Side-chain substitutions in an antibody Fv modelled against a DUF1876 domain

The surface covered by the binder comprises neighbouring β-strands, their adjoining loops and one face of a helix on the DUF1876 domain-containing protein of Rhodoblastus sp. All structures and effects on binding described here come from prediction rather than laboratory measurement.

Target sequence: MALFHMQIVAPDGRDPTECQAELASSRDVWRWIEHVVLRDAHRDGTIRVRDARGDVVVLTGARAARACAIARRTGDALERLAIAV

Starting Fv: VH: QVQLVQSGAEVKKPGSSVKVSCKTSGGTFYYYSLNWVRQAPGQGPEWMGRVLPVLDTTNYAQKFQGRITITADKSTSTAYMELSSLTSEDTAIYYCARFNRGVYSKSKDYWGQGTLVTVSS VL: QSVLTQPPSASGTPGQRVTISCSGSSSNIGSNYVNWYQHLPGTAPKLLMSSGTRRASGVPARFSGSKSGTSASLAISGLRSEDEADYYCASYDSSLSAYVFGGGTKLTVL

The two are predicted to dock like this:
Amino acid sequence: MALFHMQIVAPDGRDPTECQAELASSRDVWRWIEHVVLRDAHRDGTIRVRDARGDVVVLTGARAARACAIARRTGDALERLAIAV
Amino acid sequence: QVQLVQSGAEVKKPGSSVKVSCKTSGGTFYYYSLNWVRQAPGQGPEWMGRVLPVLDTTNYAQKFQGRITITADKSTSTAYMELSSLTSEDTAIYYCARFNRGVYSKSKDYWGQGTLVTVSS
Amino acid sequence: QSVLTQPPSASGTPGQRVTISCSGSSSNIGSNYVNWYQHLPGTAPKLLMSSGTRRASGVPARFSGSKSGTSASLAISGLRSEDEADYYCASYDSSLSAYVFGGGTKLTVL
């Protein structure tokens, strides 16, 4: 488990959300972002995730991250249907 | 303003269980690990475990594996810690806490008021 | 017993500078942030320092911290009687997947 920091900044730069998580790997960082952006469907702004050293490991827009998350889940659903047929 | 409010003090018999609640108000519950820390008389703080509601994941200190369960109810913004097979060594004040361990976070922890659990025969 | 090692006690007179050490390992202090807490009986621990060097909101400037390798240090300059308390270091240990606290240092002010 490693410690990661997420900062989410609204387009106007106000009221940044800052949170921390203990994650098994950097792969889980994207899973973390995905749950955030899918839960808050109208969220906009910039997402920045840093590791414990302070290095930026993810920098993305909330809308772009949401679009990627939806596309990935749609692809997973189609793959499951193809297997079932 | 983020506030963590815990359930009241409890007196328990050895061998029983205790369940302590921790309600988050004035801020988001979902994105933060909620930790449980206890402090026995004359001893330092001891981390017991945590829940991360956003990923629905838990981690427990090895010492408590098998007798601790930490859960989160997202709809009520409430976490629960249940400790079973109590002994007198479990007599302590139990805290829920949201730690600040970030580089650029505002330097503030949020701690519940504590719940005294007394285990006596 | 504790994953993080602190001296069990420290003392000083008002106006002096006191340091409290915290020794860990590469899996905790060496690769993660370290925090310092002040603890007074009957209250929750109070965060003093985060990330080894950043003072928490409302903490006087006479408190300072440093981190080097697998060790950290808390310094209190201009020691005051109200500084008499227990002090704990804390870190995340990646190998244990657990938060760890030091055994604590009881600071006595004459």
């Amino acid at each position: 488990m490693a410690l990661f920091h997420m900062q989410i900044v609204a387009p106007d730069g106000r009221d940044p959300t800052e949170c921390q998580a203990e994650l098994a790997s950097s792969r889980d960082v994207w899973r973390w972002i995905e749950h955030v952006v899918l839960r808050d469907a109208h969220r906009d702004g910039t997402i920045r995730v840093r590791d414990a050293r302070g290095d930026v490991v993810v920098l993305t827009g909330a809308r772009a991250a949401r679009a990627c998350a939806i596309a990935r889940r749609t692809g997973d659903a189609l793959e499951r249907l193809a297997i079932a047929v | 303003q983020v506030q963590l409010v815990q359930s009241g003090a409890e007196v328990k018999k050895p061998g029983s269980s205790v369940k302590v609640s921790c309600k988050t108000s004035g801020g988001t519950f979902y994105y933060y690990s909620l930790n449980w820390v206890r402090q026995a008389p004359g001893q330092g703080p001891e981390w017991m475990g945590r829940v991360l509601p956003v990923l629905d994941t838990t981690n427990y200190a090895q010492k408590f594996q098998g007798r601790i369960t930490i859960t989160a109810d997202k709809s009520t913004s409430t976490a629960y810690m249940e400790l079973s097979s109590l002994t007198s060594e479990d007599t302590a004040i139990y805290y829920c806490a949201r730690f600040n361990r970030g580089v650029y976070s505002k330097s503030k922890d949020y701690w519940g008021q504590g719940t005294l659990v007394t285990v006596s025969s | 017993q504790s994953v993080l090692t602190q001296p069990p006690s420290a003392s000083g007179t008002p106006g002096q500078r006191v340091t409290i050490s915290c020794s860990g390992s590469s899996s905790n202090i060496g690769s993660n942030y370290v925090n310092w807490y002040q603890h007074l009986p009957g209250t929750a621990p109070k965060l003093l320092m985060s990330s080894g060097t950043r003072r928490a909101s409302g903490v006087p400037a006479r408190f300072s911290g440093s981190k080097s390798g697998t060790s950290a240090s808390l310094a209190i300059s201009g020691l005051r009687s109200e500084d008499e308390a227990d002090y704990y270091c804390a870190s995340y240990d990646s190998s244990l997947s657990a938060y760890v606290f030091g055994g604590g240092t009881k600071l006595t002010v004459l």

Residues are numbered sequentially along each chain, not by an antibody convention. Initially, heavy-chain CDR-H1 and CDR-H2 lie against the target helix around H35, CDR-H3 lies on the strands, and both chains meet target E22. The baseline is the best design so far, beginning with this Fv.

1. After heavy-chain Y32->H in CDR-H1, the binder is predicted to show about the same affinity as the baseline. Both rings rest on target C19, suggesting that this contact does not require tyrosine. The substitution is not kept.

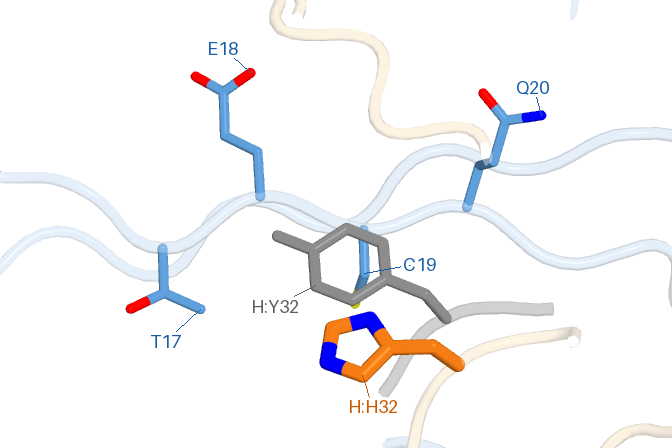
Heavy-chain Y32->H beside target T17, E18, C19 and Q20, with the old side chain gray, the new one orange and target residues blue. The close-ups each come from a single predicted structure, whose polar contacts are dashed; the discussion ignores those that don't recur across predictions.

2. Predicted binding by the heavy-chain G102->F variant surpasses that of the baseline. Glycine in CDR-H3 only grazes target H5, whereas phenylalanine lies across target L3, F4, H5 and Q20. The ring probably buries strand surface that glycine leaves uncovered. This design becomes the baseline.

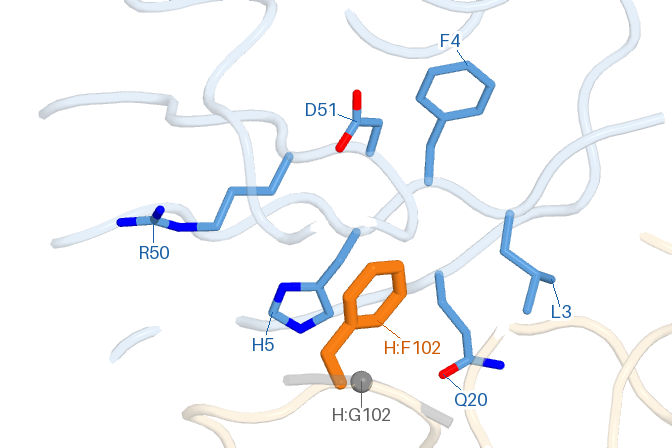
Heavy-chain G102->F with target L3, F4, H5, Q20, R50 and D51.

3. With heavy-chain Y32->D and R50->K, predicted binding is far weaker, and the Fv cannot be placed reliably. In the baseline, Y32 contacts target E18 and C19, while heavy-chain R50 in CDR-H2 forms a salt bridge and a hydrogen bond with target E22. Aspartate may be repelled by E18, or lysine may fail to reproduce arginine's bonding geometry. Neither is kept.

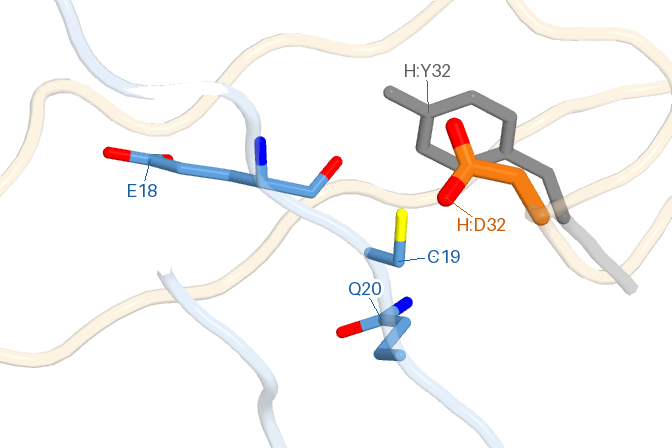
Heavy-chain Y32->D near target E18, C19 and Q20.

4. For heavy-chain K106->T, the binding prediction is essentially unchanged. Neither residue makes a persistent target contact from this CDR-H3 position, which plausibly explains the indifference. The baseline stands.

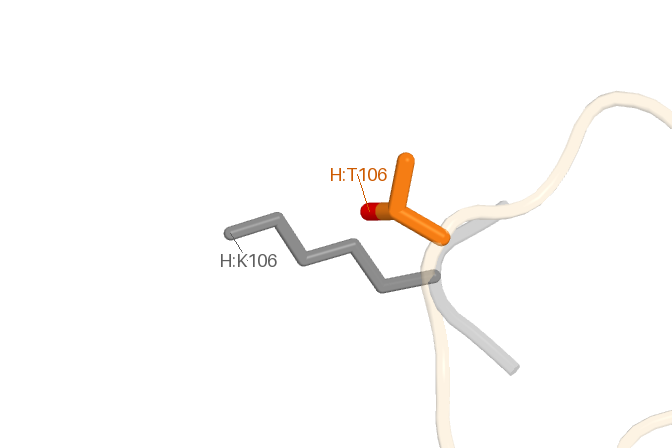
Heavy-chain K106->T, with no target residue near enough to be drawn.

5. After heavy-chain Y32->N and R101->N, the binder shows a large predicted gain in affinity. N32 gives up target E18, retains C19 and hydrogen-bonds to the backbone of Q20. N101 loses arginine's contact with target L3 but keeps its backbone bond to Q20, adding a second bond and close packing there. Heavy-chain S33 and light-chain Y99 also gain bonds to Q20. Short amides, which both donate and accept hydrogen bonds, appear to suit this strand, although their contributions cannot be separated. Both enter the baseline.

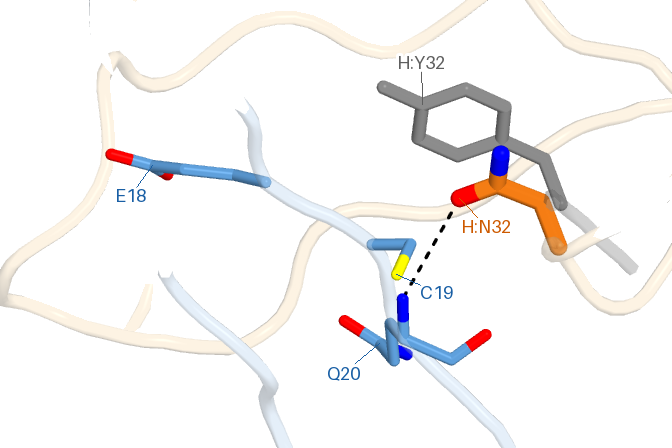
Heavy-chain Y32->N near target E18, C19 and Q20.

6. Modelled binding by the heavy-chain F99->N, Y104->W variant trails that of the baseline. In CDR-H3, N99 turns a marginal contact with target Q20 into a backbone hydrogen bond. W104 retains tyrosine's packing on target H5 and R50, bonds to H5 and reaches G54. These added contacts do not explain the decline, and the pair is discarded.

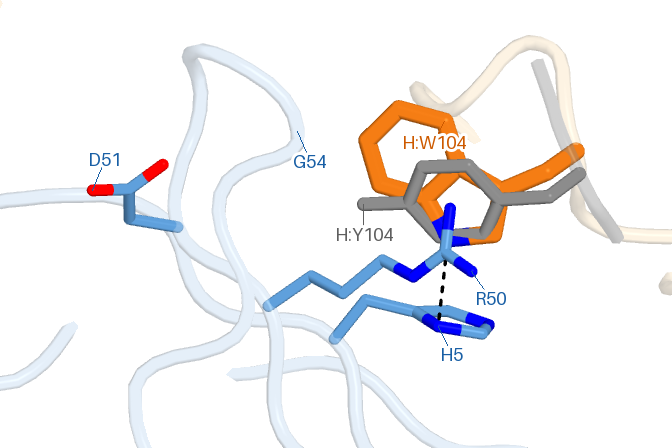
Heavy-chain Y104->W with target H5, R50, D51 and G54.

7. With heavy-chain Y31->V and L55->D, binding is expected to be much weaker, and no dependable complex emerges. Baseline Y31 spans target C19, V36 and R39, a reach that valine probably cannot match. L55 in CDR-H2 rests on target R31, where aspartate offers opposite charge but little nonpolar surface. Either change could be responsible, and both are dropped.

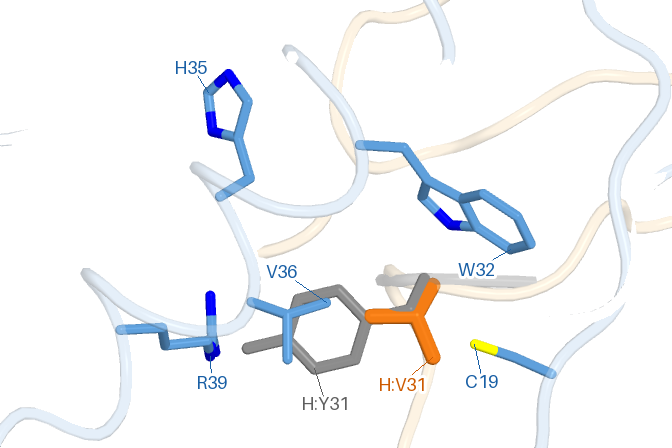
Heavy-chain Y31->V, overlaid on the baseline pose, with target C19, W32, H35, V36 and R39.

8. For heavy-chain L55->E with light-chain Y92->F, predicted binding is greatly weakened and the pose is uncertain. Baseline Y92 in CDR-L3 lies against target M1, L3 and E22 and bonds to the M1 backbone. Phenylalanine lacks its hydroxyl, while glutamate again puts charge in place of the leucine on target R31. Neither is retained.

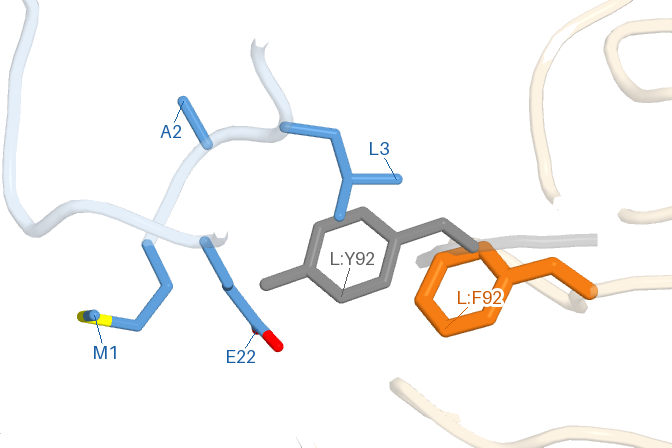
Light-chain Y92->F with target M1, A2, L3 and E22.

9. After heavy-chain V54->P and light-chain Y99->N, predicted affinity is on a par with the baseline. Proline in CDR-H2 keeps valine's contact with target H35 and adds a backbone bond to it and packing on W32. Asparagine in CDR-L3 loses tyrosine's bonds to target Q20 and E22, scarcely reaching the latter. Gains and losses may cancel, or both may be minor. The baseline remains.

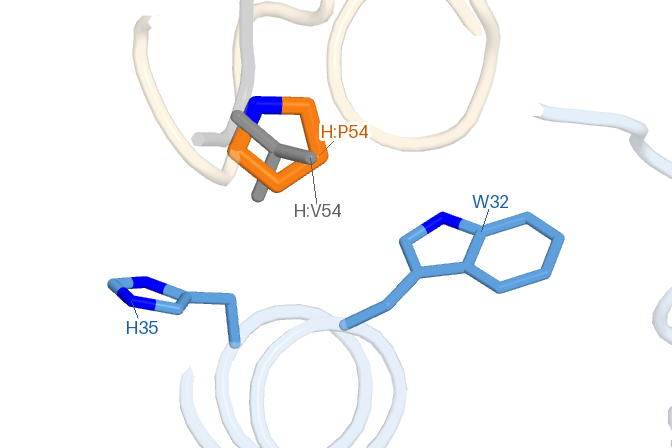
Heavy-chain V54->P against target W32 and H35.

10. Predicted binding by heavy-chain K106->T, now made on the baseline from design 5, resembles that of its parent. Threonine forms hydrogen bonds to target E18 where lysine has no lasting contact. Such peripheral bonds may merely replace bonds to water. The substitution is not adopted.

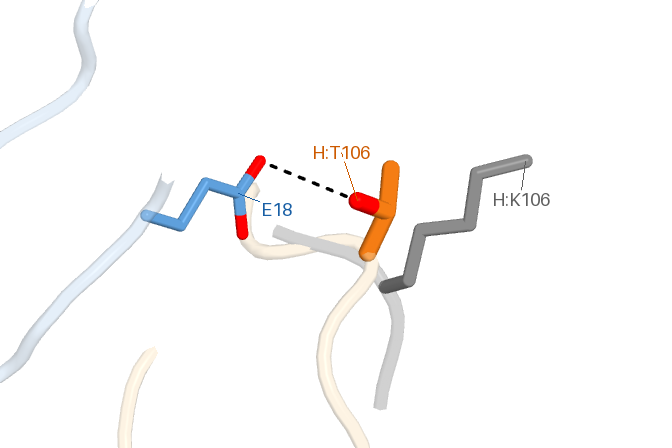
Heavy-chain K106->T beside target E18.

11. With heavy-chain L55->P and light-chain Y33->R, computed binding is far weaker, with no trustworthy docking arrangement. Baseline Y33 in CDR-L1 rests on target A52 and bonds to the backbone of A52 and G54. Arginine would bring positive charge near target R53, while proline could distort CDR-H2 and disturb its contact with target R31. Both are set aside.

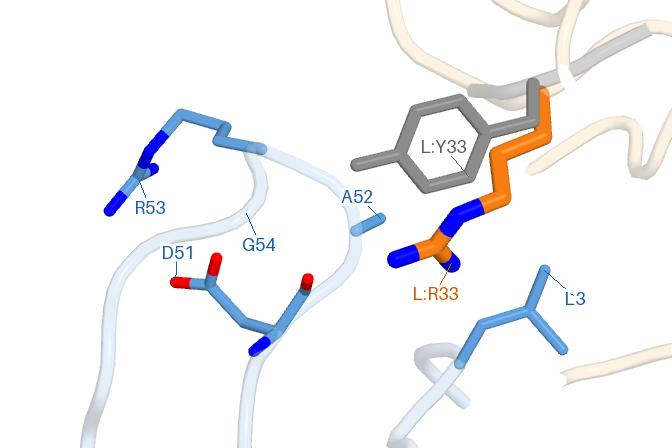
Light-chain Y33->R, overlaid on the baseline pose, with target L3, D51, A52, R53 and G54.

12. For heavy-chain L55->G with light-chain Y92->E, the prediction is a sharp fall in binding, and the orientation of the Fv is unresolved. Glycine removes the side chain resting on target R31, and glutamate replaces the ring on target M1 and L3 with a negative charge near E22. Neither is kept. Every L55 replacement so far accompanies a large predicted loss, which implicates the leucine without isolating it.

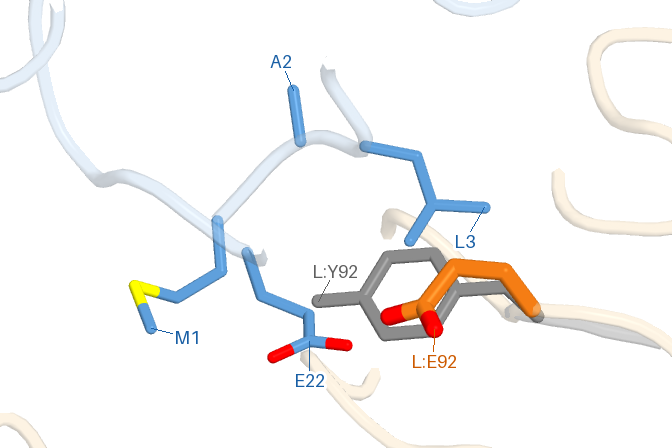
Light-chain Y92->E, overlaid on the baseline pose, with target M1, A2, L3 and E22.

13. After heavy-chain N32->H and light-chain Y33->E, the binder shows approximate parity in predicted affinity. Histidine preserves the contact with target C19 and the bond to the Q20 backbone. Glutamate abandons tyrosine's contacts with target A52 and G54, although heavy-chain Y104 gains contacts on that loop. The light-chain tyrosine therefore seems dispensable here. The baseline is unchanged.

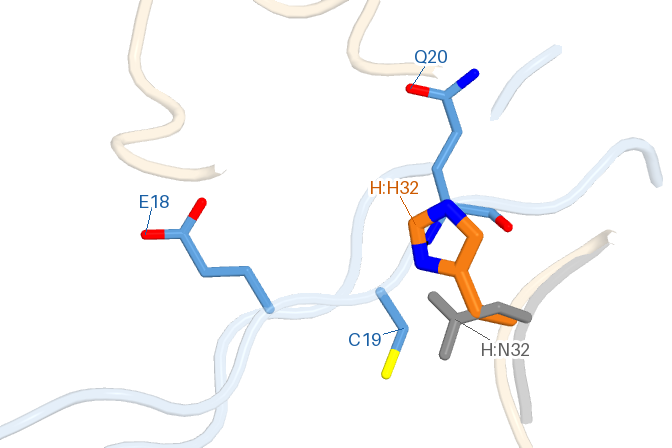
Heavy-chain N32->H near target E18, C19 and Q20.

14. Predicted binding by the heavy-chain S33->R, N100->L variant falls far behind the baseline, and no reliable pose is found. S33 in CDR-H1 pairs backbone to backbone with target Q20 and bonds to E22, while N100 in CDR-H3 only brushes Q20. Arginine may be too long for so close an approach, despite complementing E22 in charge, though leucine could also contribute. Both are discarded.

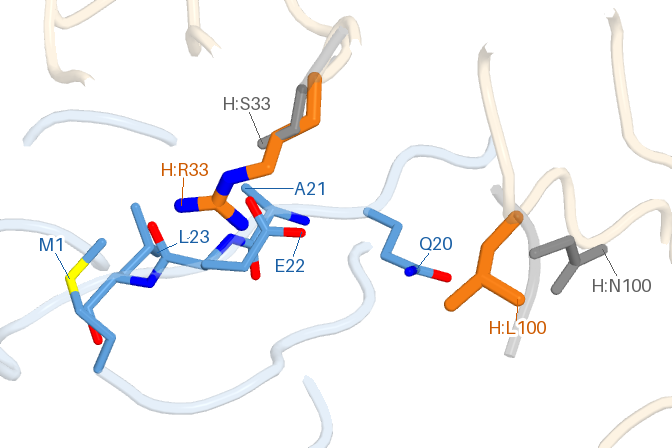
Heavy-chain S33->R and N100->L, overlaid on the baseline pose, with target M1, Q20, A21, E22 and L23.

15. With heavy-chain S33->Y and V54->I, modelled binding is much weaker and the placement of the Fv is doubtful. Isoleucine adds only one carbon to the valine on target H35, whereas tyrosine puts a large ring where serine meets target Q20 and E22. Crowding at position 33 is the likelier cause. The pair is not kept.

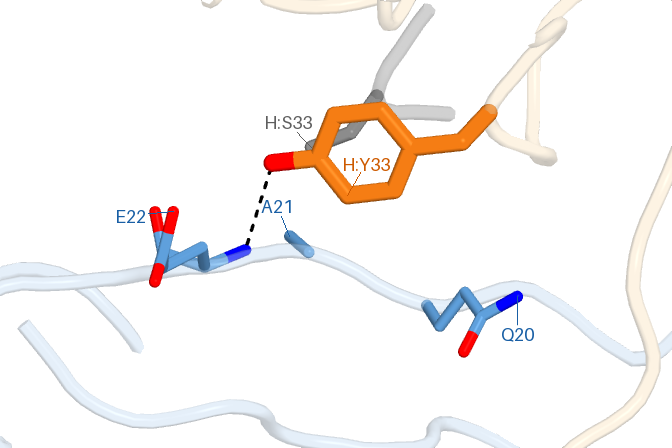
Heavy-chain S33->Y with target Q20, A21 and E22.

16. For heavy-chain S33->D and V54->I, predicted binding improves on the baseline. Aspartate keeps the backbone pairing with target Q20, packs against A21 and bonds to the E22 backbone, despite the like charge nearby, which heavy-chain R50 may offset. Isoleucine extends from target H35 to R39, and heavy-chain L55 gains packing on W32 and H35. Design 15 shares the isoleucine, so position 33 accounts for the difference between the two designs, probably through size. The gain over the baseline cannot be apportioned, and both substitutions are carried forward.

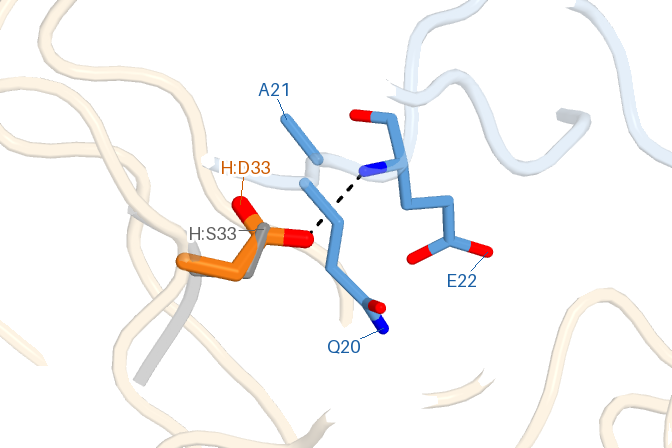
Heavy-chain S33->D with target Q20, A21 and E22.

17. After heavy-chain N32->Y and F102->H, the binder shows a predicted loss in affinity. Tyrosine retains target C19 but loses asparagine's packing and bond at Q20. Histidine keeps target H5, touches R50 and bonds to Q20 and D51, but gives up packing on L3, F4 and Q20. The new polar contacts apparently do not repay the combined losses, and neither substitution is kept.

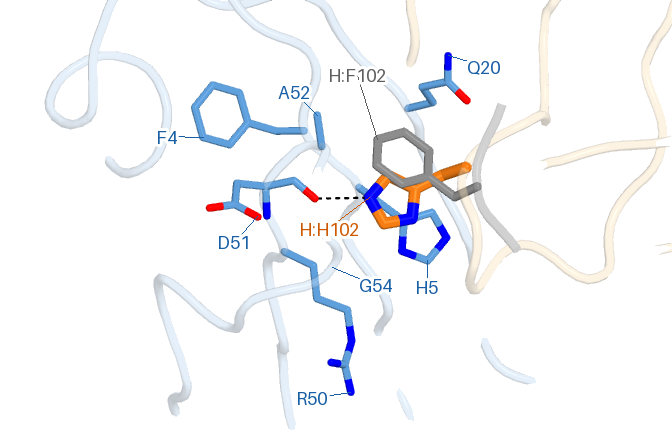
Heavy-chain F102->H with target F4, H5, Q20, R50, D51, A52 and G54.

The best design overall is design 16, which carries heavy-chain Y32->N, S33->D, V54->I, R101->N and G102->F. Its interface is modelled with confidence, and its predicted binding is far stronger than that of the starting Fv.

Final Fv: VH: QVQLVQSGAEVKKPGSSVKVSCKTSGGTFYYNDLNWVRQAPGQGPEWMGRVLPILDTTNYAQKFQGRITITADKSTSTAYMELSSLTSEDTAIYYCARFNNFVYSKSKDYWGQGTLVTVSS VL: QSVLTQPPSASGTPGQRVTISCSGSSSNIGSNYVNWYQHLPGTAPKLLMSSGTRRASGVPARFSGSKSGTSASLAISGLRSEDEADYYCASYDSSLSAYVFGGGTKLTVL

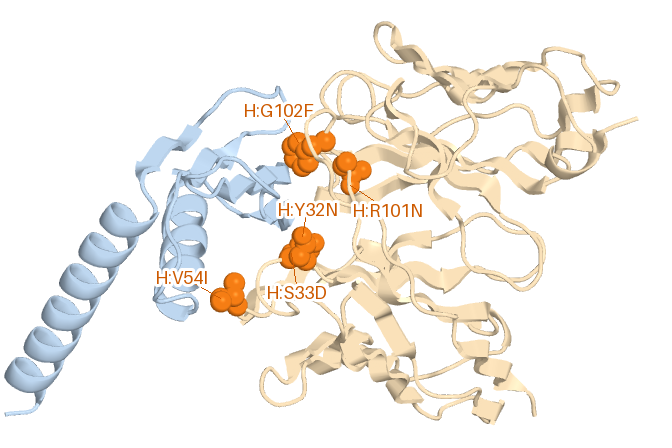
The final complex, with the target pale blue, the binder pale orange and side chains differing from the start as orange spheres.

The predictions favor compact polar residues along the target strand from C19 to E22: asparagine or histidine at heavy-chain 32, aspartate or serine at 33, and asparagine at 101. They also favor phenylalanine at heavy-chain 102 over target L3, F4 and H5, and nonpolar residues at heavy-chain 54 and 55 against the helix. Heavy-chain Y31 on that helix, heavy-chain R50 at target E22 and light-chain Y92 near the target's amino terminus appear worth preserving, although each is replaced only in paired substitutions. Heavy-chain 106 and light-chain 33 and 99 seem more permissive. The changes to avoid are bulk at heavy-chain 33, replacement of L55 by acidic residues, proline or glycine, and reliance on opposite charge or extra hydrogen bonds at the expense of close fit.